# Reshaping a minibinder for a bS18 acetyltransferase

The target was [ribosomal protein bS18]-alanine N-acetyltransferase from Bacillota.

Target sequence: MENLLIRPMKKRDLDQVLKIEEEVFSGSSWSKKAFINELKNKYSYYLVVTIADNIIGYIGGWLIFDEAHITTLAVSKEFRRQGIATGILEEFFEDIRNDNILKATLEVRVSNQGARKLYLKEGFVELGIRKNYYSDNQEDAIIMWKEL

Starting minibinder: ERLYSQEEIKALTIDFMNSLNGGETKLTKEEIEQVERELKKIFKEFGGLKYYTKHQVTQIILLAVEAEPIFAEPNQR

Modelled complex:
Amino acid sequence: MENLLIRPMKKRDLDQVLKIEEEVFSGSSWSKKAFINELKNKYSYYLVVTIADNIIGYIGGWLIFDEAHITTLAVSKEFRRQGIATGILEEFFEDIRNDNILKATLEVRVSNQGARKLYLKEGFVELGIRKNYYSDNQEDAIIMWKEL
Amino acid sequence: ERLYSQEEIKALTIDFMNSLNGGETKLTKEEIEQVERELKKIFKEFGGLKYYTKHQVTQIILLAVEAEPIFAEPNQR
Repeated sequence: MENLLIRPMKKRDLDQVLKIEEEVFSGSSWSKKAFINELKNKYSYYLVVTIADNIIGYIGGWLIFDEAHITTLAVSKEFRRQGIATGILEEFFEDIRNDNILKATLEVRVSNQGARKLYLKEGFVELGIRKNYYSDNQEDAIIMWKEL
Repeated sequence: ERLYSQEEIKALTIDFMNSLNGGETKLTKEEIEQVERELKKIFKEFGGLKYYTKHQVTQIILLAVEAEPIFAEPNQR
């Protein structure tokens, strides 16, 4: 069993990140330029999870005042349902708590039952809806918040 | 809690947007004027207050970002 390593996302990771991005988000995937800009953005914080130098997941968001606005969370399809999303999410929270972030928020598709269950288990609560938030299919988003 | 004026929110919004561009390229004068016009609309939606809380400021900044085509990327959640 190879150990998981969680560390800051780096520019060299982006070819592998983009493969996962297309696998998970397909019609809504970010460009390589968008990720390059996020890595330079002073408001952002991005982590990858690796096995033997292979990227298998990532998380990121914007840190504004005392709020974290999670922009993305993805795990490679091959490695789902093994606690990896939980692990990287909890590491993300531990890191930002040290930076005086007091709460986190995200949007998730109403149809994404797996992610909604994960976030509820991680202490998020569903507090609102953004109608027609996702441009690909006009799906509503659930707005979730967590006290850290 | 510290409160923020509309002028402070404009400055914070521009700083955030400059950071989204990778921090090396600042908004042009024309782009700043467009952001100012959008912020006027957003301030009206928030009641046209003189002062705002930091939570409201965060909401205003992110709404302004969503309104600018040059920052348009698909939503990821």

Every structure and outcome here was computed, with no binding experiment behind any of them.

## Helix 1 and the C-terminal tail

The first variant, L20H, replaced a leucine in the binder's helix 1 that rested against the target's W62. The change was predicted to destabilize the complex, so the starting design remained the incumbent, the best design so far. The histidine left W62 and hydrogen-bonded to target N37. That polar contact was probably poor compensation for losing a nonpolar one with the tryptophan ring.

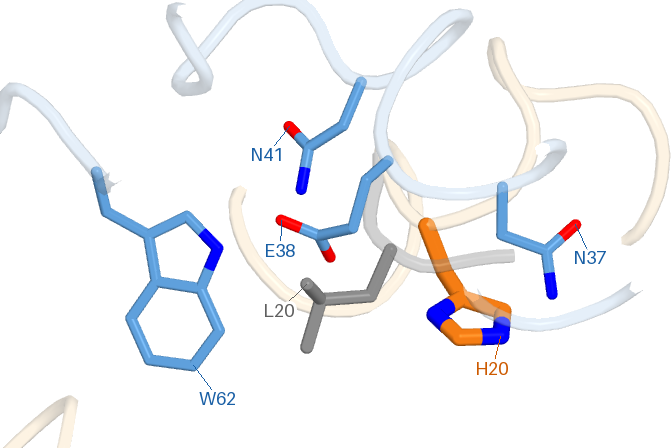
L20H, with the old side chain in gray, the new one in orange, and target residues N37, E38, N41 and W62 in blue. Throughout, dashed lines are the polar contacts of just the one model drawn; only those that persist from model to model count as bonds in the text.

In the binder's tail, N75L changed an asparagine that lay against target Y133. Predicted stability was about the same, and the change was not kept. The leucine reached target W62 while its backbone hydrogen-bonded to Y133, but binder E73 and P74 lost contact with target A34 and S28, respectively. The gains and losses may have cancelled.

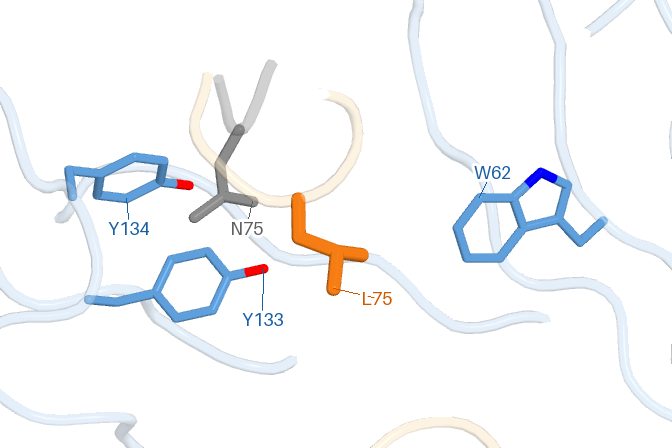
N75L beside the target's W62, Y133 and Y134.

## Helix 3 against the target's strands and F65 loop

V57A shortened a binder valine that touched target F65. This was predicted to destabilize the complex. Alanine still reached F65, and binder L12 joined it there, while the tail's N75 slipped off target Y133. A lone methyl group likely covered the aromatic ring less well than the branched valine had.

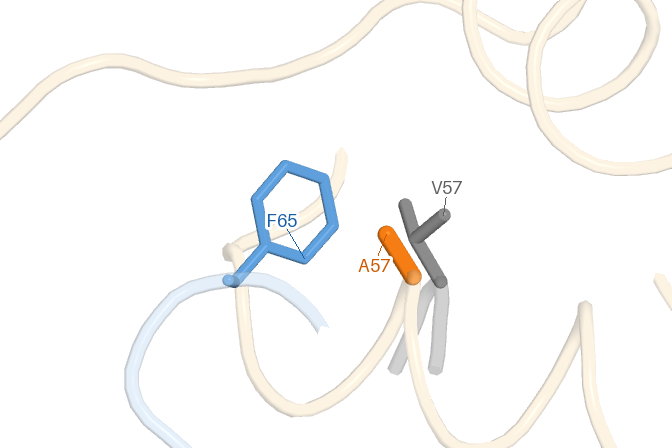
V57A next to target F65.

The binder's H55 hydrogen-bonded to target E67 and leaned on target W145. Replacing it in H55N was predicted to destabilize the complex severely. The asparagine only grazed the target's D66, E67 and K103, retaining neither original interaction. Histidine seems to have suited this spot because its ring offered both a hydrogen-bonding group and a flat surface for the tryptophan.

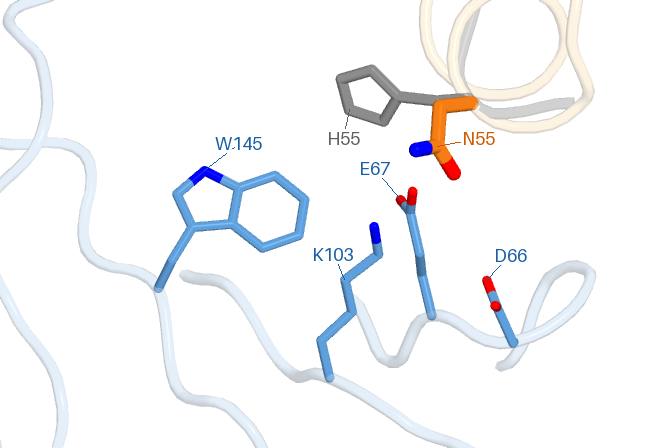
H55N among target residues D66, E67, K103 and W145.

T58W put tryptophan in place of a binder threonine nestled among the target's I64, E67 and H69. A large destabilization was predicted. The tryptophan kept those neighbors and added target W62, but binder L62 lost its contact with I64. The bulky ring probably crowded a site that already fitted well, gaining contact at its neighbor's expense.

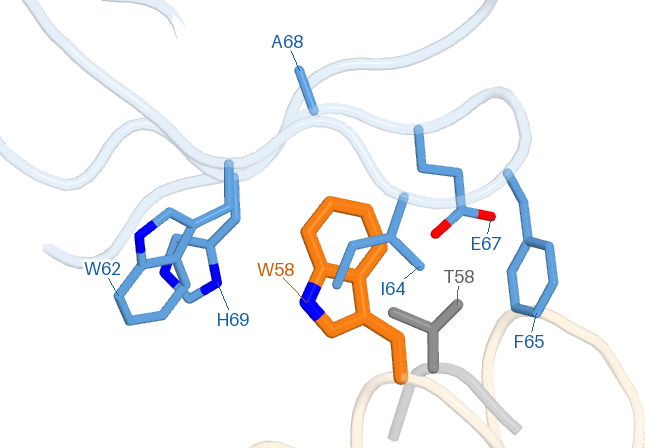
T58W with target residues W62, I64, E67 and H69.

## Helices 1 and 2 and the loop between them

E24Y replaced a binder loop glutamate that formed a salt bridge with target K40. The complex was predicted to be about as stable as before, and the incumbent stayed. Tyrosine lay against K40, suggesting either that its ring could substitute for the charge pair or that the salt bridge had contributed little.

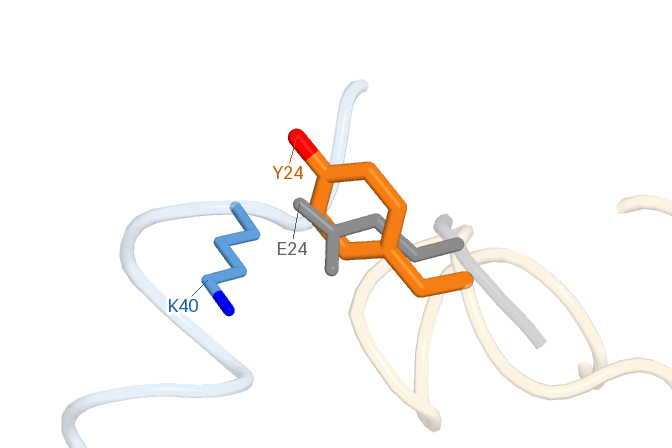
E24Y alongside target K40.

L20T returned to the binder leucine that contacted target W62. Threonine was predicted to destabilize the complex by a wide margin. It no longer engaged W62 and merely brushed target N37 and N41. Together with L20H, this suggested that the position needed leucine's combination of reach and nonpolar surface.

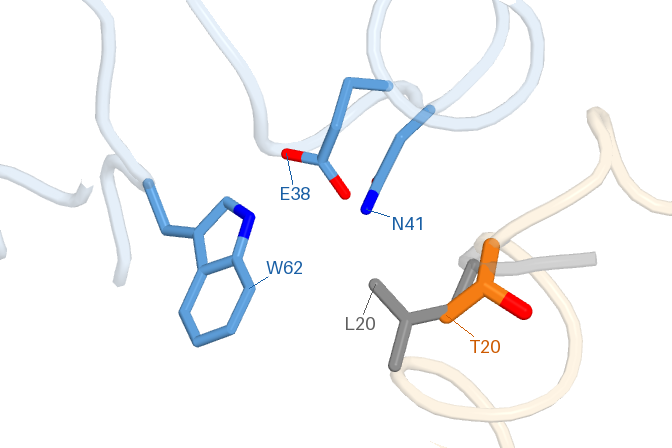
L20T near the target's E38, N41 and W62.

On the binder's helix 2, K29E reversed the charge of a lysine that had no lasting contact with the target. Predicted stability was essentially unchanged, so the lysine was retained. The glutamate made no lasting contact either, which probably explains the indifference to charge.

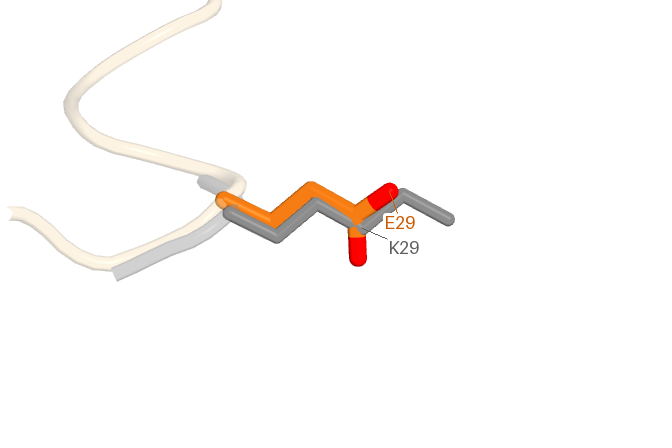
K29E, with no target residue close enough to be drawn.

## Helix 3 and the tip of the tail

The binder's L62 sat against the target's W62, I64 and H69, and L62T made it smaller and more polar. The variant was predicted to destabilize the complex strongly. Threonine retained only W62. Binder L20 also came away from that tryptophan, and binder E66 lost its salt bridge to target R130. New hydrogen bonds from binder S19 to target N41 and the K42 backbone apparently could not make up for a loosened hydrophobic center.

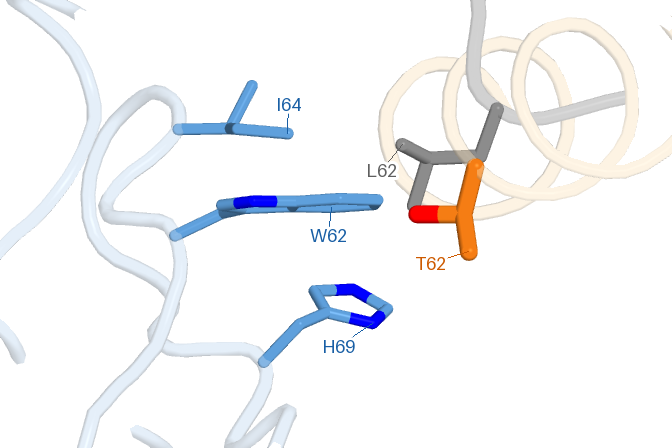
L62T facing target residues W62, I64 and H69.

R77Y changed the binder's terminal arginine, which contacted target F25, T71 and T72 and hydrogen-bonded to T72. The prediction was a destabilized complex. Tyrosine made only glancing contacts, including with target F25, T71 and E107, and other tail contacts with target S31 and Y133 were lost. The long, flexible arginine may have anchored the tail in a way that a rigid ring could not.

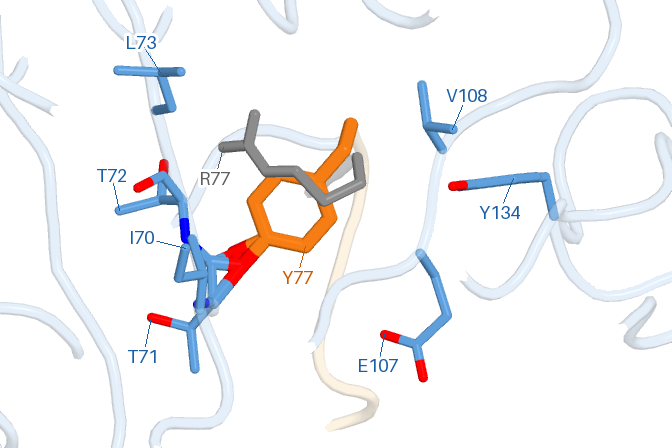
R77Y with target residues including T71, T72, L73, E107 and V108.

L62Y placed an aromatic side chain where the binder's leucine met target W62, I64 and H69. It was predicted to destabilize the complex greatly. Tyrosine gave up I64 but kept W62 and H69, reached target R130 and hydrogen-bonded to target E107, while binder I61 picked up I64. These contacts alone did not explain so large a penalty. With threonine also disfavored, the site likely needed a nonpolar side chain of about leucine's size.

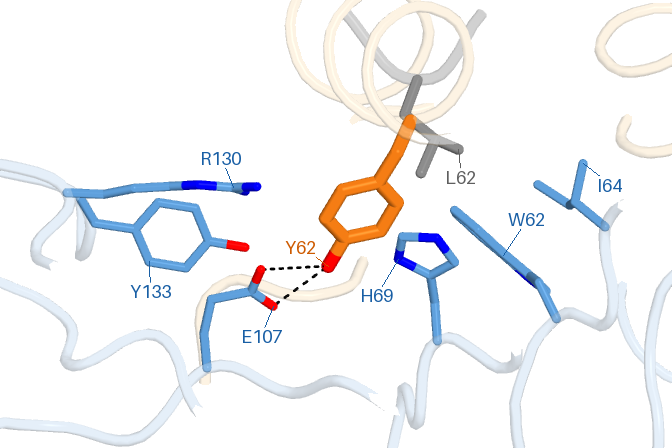
L62Y among the target's W62, I64, H69, E107 and R130.

## The end of helix 1 and the binder's loops

N21L swapped a helix 1 asparagine that only skimmed target N37 for a leucine. This change was predicted to stabilize the complex, and the variant became the incumbent. Leucine touched N37 just as lightly, so direct contacts did not account for the gain. One possibility is that leucine, which favors helices more than asparagine does, steadied the binder segment carrying F16 and L20.

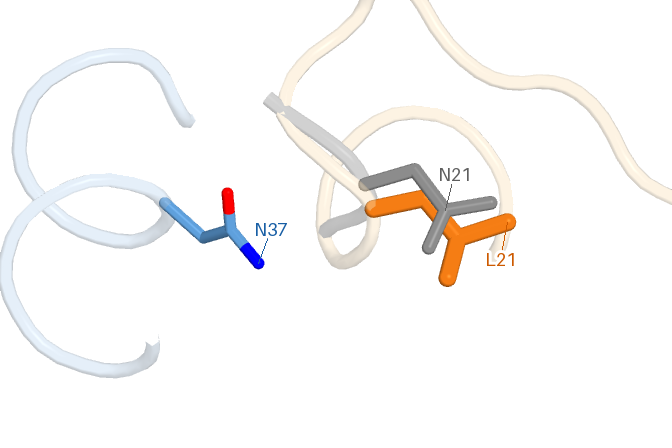
N21L beside target N37.

In the N21L incumbent, binder Q76 lay along target S28, S29 and W30 and hydrogen-bonded to the backbone of S29 and W30. Shortening it with Q76S had little effect on predicted stability, and the change was not carried forward. Serine touched target F25 instead, and binder R77 lost a backbone hydrogen bond to target Y134. The glutamine's hydrogen bonds were apparently dispensable, perhaps because water could satisfy the same groups.

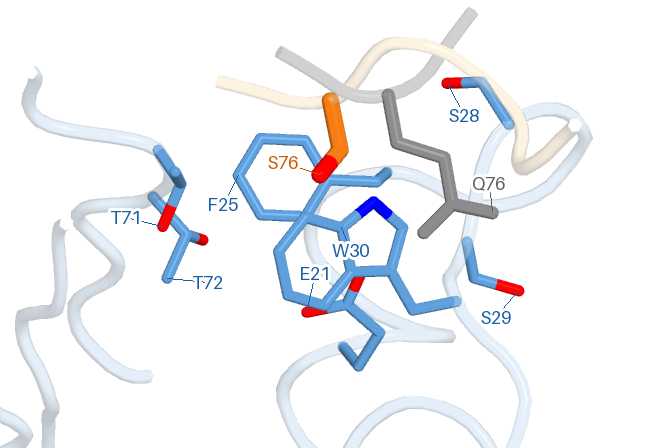
Q76S with target residues F25, S28, S29 and W30.

Just past helix 1, G22W added a large side chain to a binder glycine that made faint contact with target N37 and K40. The complex was predicted to be sharply destabilized. The tryptophan settled on target K33 and I36, and binder S19 gained a hydrogen bond to target N41, but the salt bridge between binder E24 and K40 broke. Since E24Y had tolerated losing that bridge, a likelier cause was that the loop needed a backbone shape that glycine adopts easily.

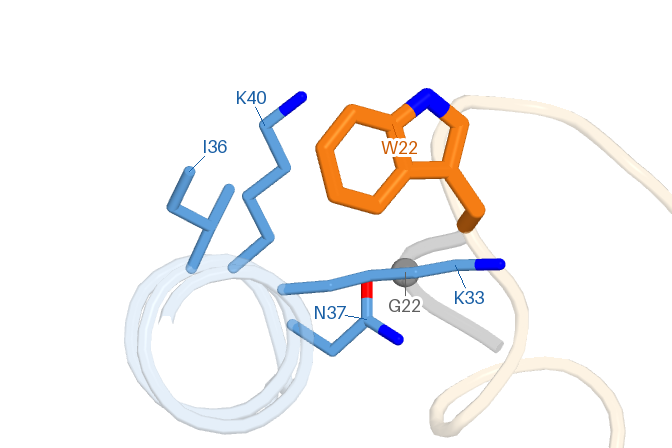
G22W near the target's K33, I36, N37 and K40.

## Around the target's F65 and W30

K54E reversed the charge of a helix 3 lysine in the binder that lay across target F65 and formed a salt bridge with target D66. The swap was predicted to be roughly neutral, and the incumbent stood. Glutamate kept the F65 contact, although it put a negative charge near D66. Covering the ring may have mattered more here than pairing the charges.

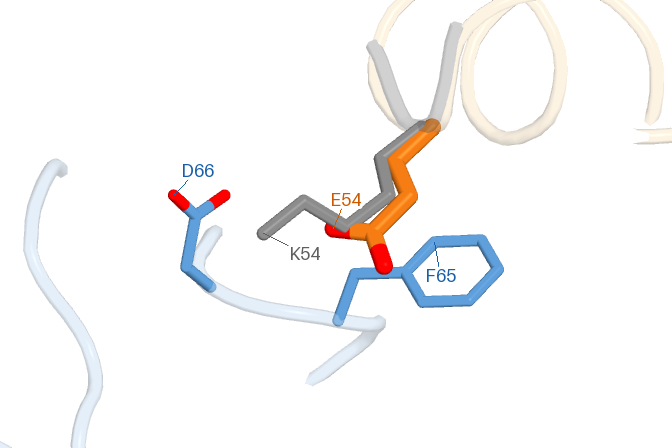
K54E next to target F65 and D66.

In the tail, P74F replaced a binder proline that rested on target S28. Phenylalanine was predicted to stabilize the complex, making N21L+P74F the incumbent. Its ring reached the target's W30, E38 and W62. The tail rearranged around it, giving up some contacts while binder E73 gained backbone-mediated hydrogen bonds with target W30 and S31, and binder Q76 did likewise with target Y133. Aromatic packing against the tryptophans probably drove the gain, perhaps helped by releasing proline's constraint on the backbone.

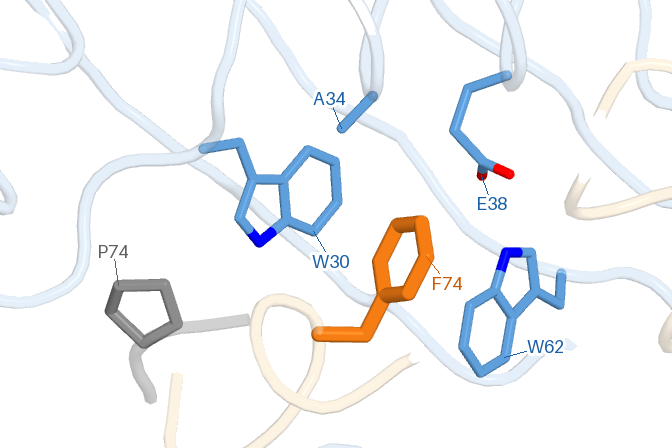
P74F, with the old binder laid onto the new pose, beside target W30, A34, E38 and W62.

## The target's Y43 and Y133 loops

F16L trimmed a phenylalanine in the binder's helix 1 that spanned target Y43, W62 and I64. Relative to N21L+P74F, it was predicted to destabilize the complex. Leucine reached only Y43, and although binder V65 gained contact with W62, the tail lost some of its hold. The full ring was likely needed to connect Y43 with the hydrophobic center of the site.

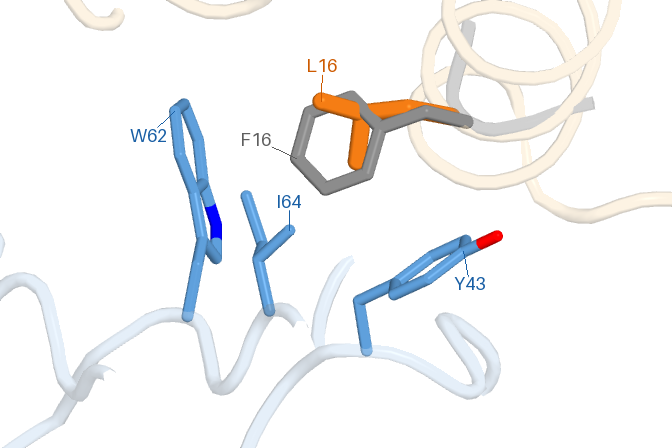
F16L against the target's Y43, W62 and I64.

Q76N shortened the binder glutamine, which now lay along target Y133, Y134 and S135 and hydrogen-bonded to Y133 and S135. Predicted stability hardly moved, so glutamine stayed. Asparagine kept the Y134 contact and its own backbone hydrogen bond to Y133, but lost the side-chain bonds. As with Q76S, those bonds seemed to add little.

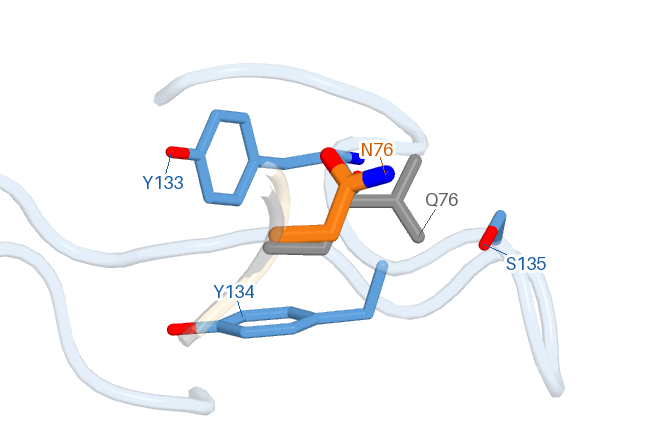
Q76N alongside target Y133, Y134 and S135.

## The whole interface

The best design was N21L+P74F. Together, these changes were predicted to stabilize the complex greatly relative to the starting design, and the interface was modelled with confidence.

Final sequence: ERLYSQEEIKALTIDFMNSLLGGETKLTKEEIEQVERELKKIFKEFGGLKYYTKHQVTQIILLAVEAEPIFAEFNQR

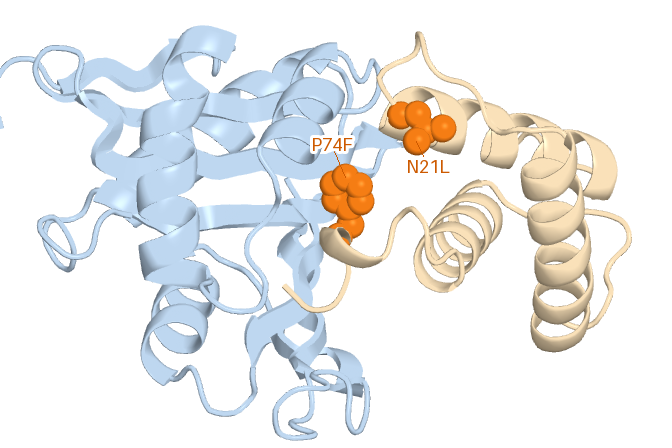
The final complex, with the target in pale blue, the binder in pale orange, and the side chains changed by N21L+P74F as orange spheres.

## What this target wants from a binder

The predictions favored close-fitting nonpolar cover for the target's W62 and I64. On the binder, that meant an aromatic ring at position 16, leucines at 20 and 62, and a compact residue such as threonine at 58. Phenylalanine at 74 extended the patch to target W30, and valine at 57 covered target F65 better than alanine. Leucine was also preferred over asparagine at 21, although it made almost no contact.

Among the binder's polar residues, the predictions favored histidine at 55, against target E67 and W145, and arginine at 77. In the final model that arginine hydrogen-bonded to target T72, lay against F25 and W30, and formed a salt bridge with E21. Binder D15 and E66 paired with target K42 and R130, respectively, but were never varied. Binder positions 24, 29, 54, 75 and 76 tolerated the substitutions tried.

The changes to avoid, according to these predictions, were smaller or more polar residues in the binder's hydrophobic patch, bulky aromatics at 58 or 62, tryptophan in place of the loop glycine at 22, and the loss of H55 or R77. New hydrogen bonds did not rescue variants that disturbed the fit around the target's W62 and I64.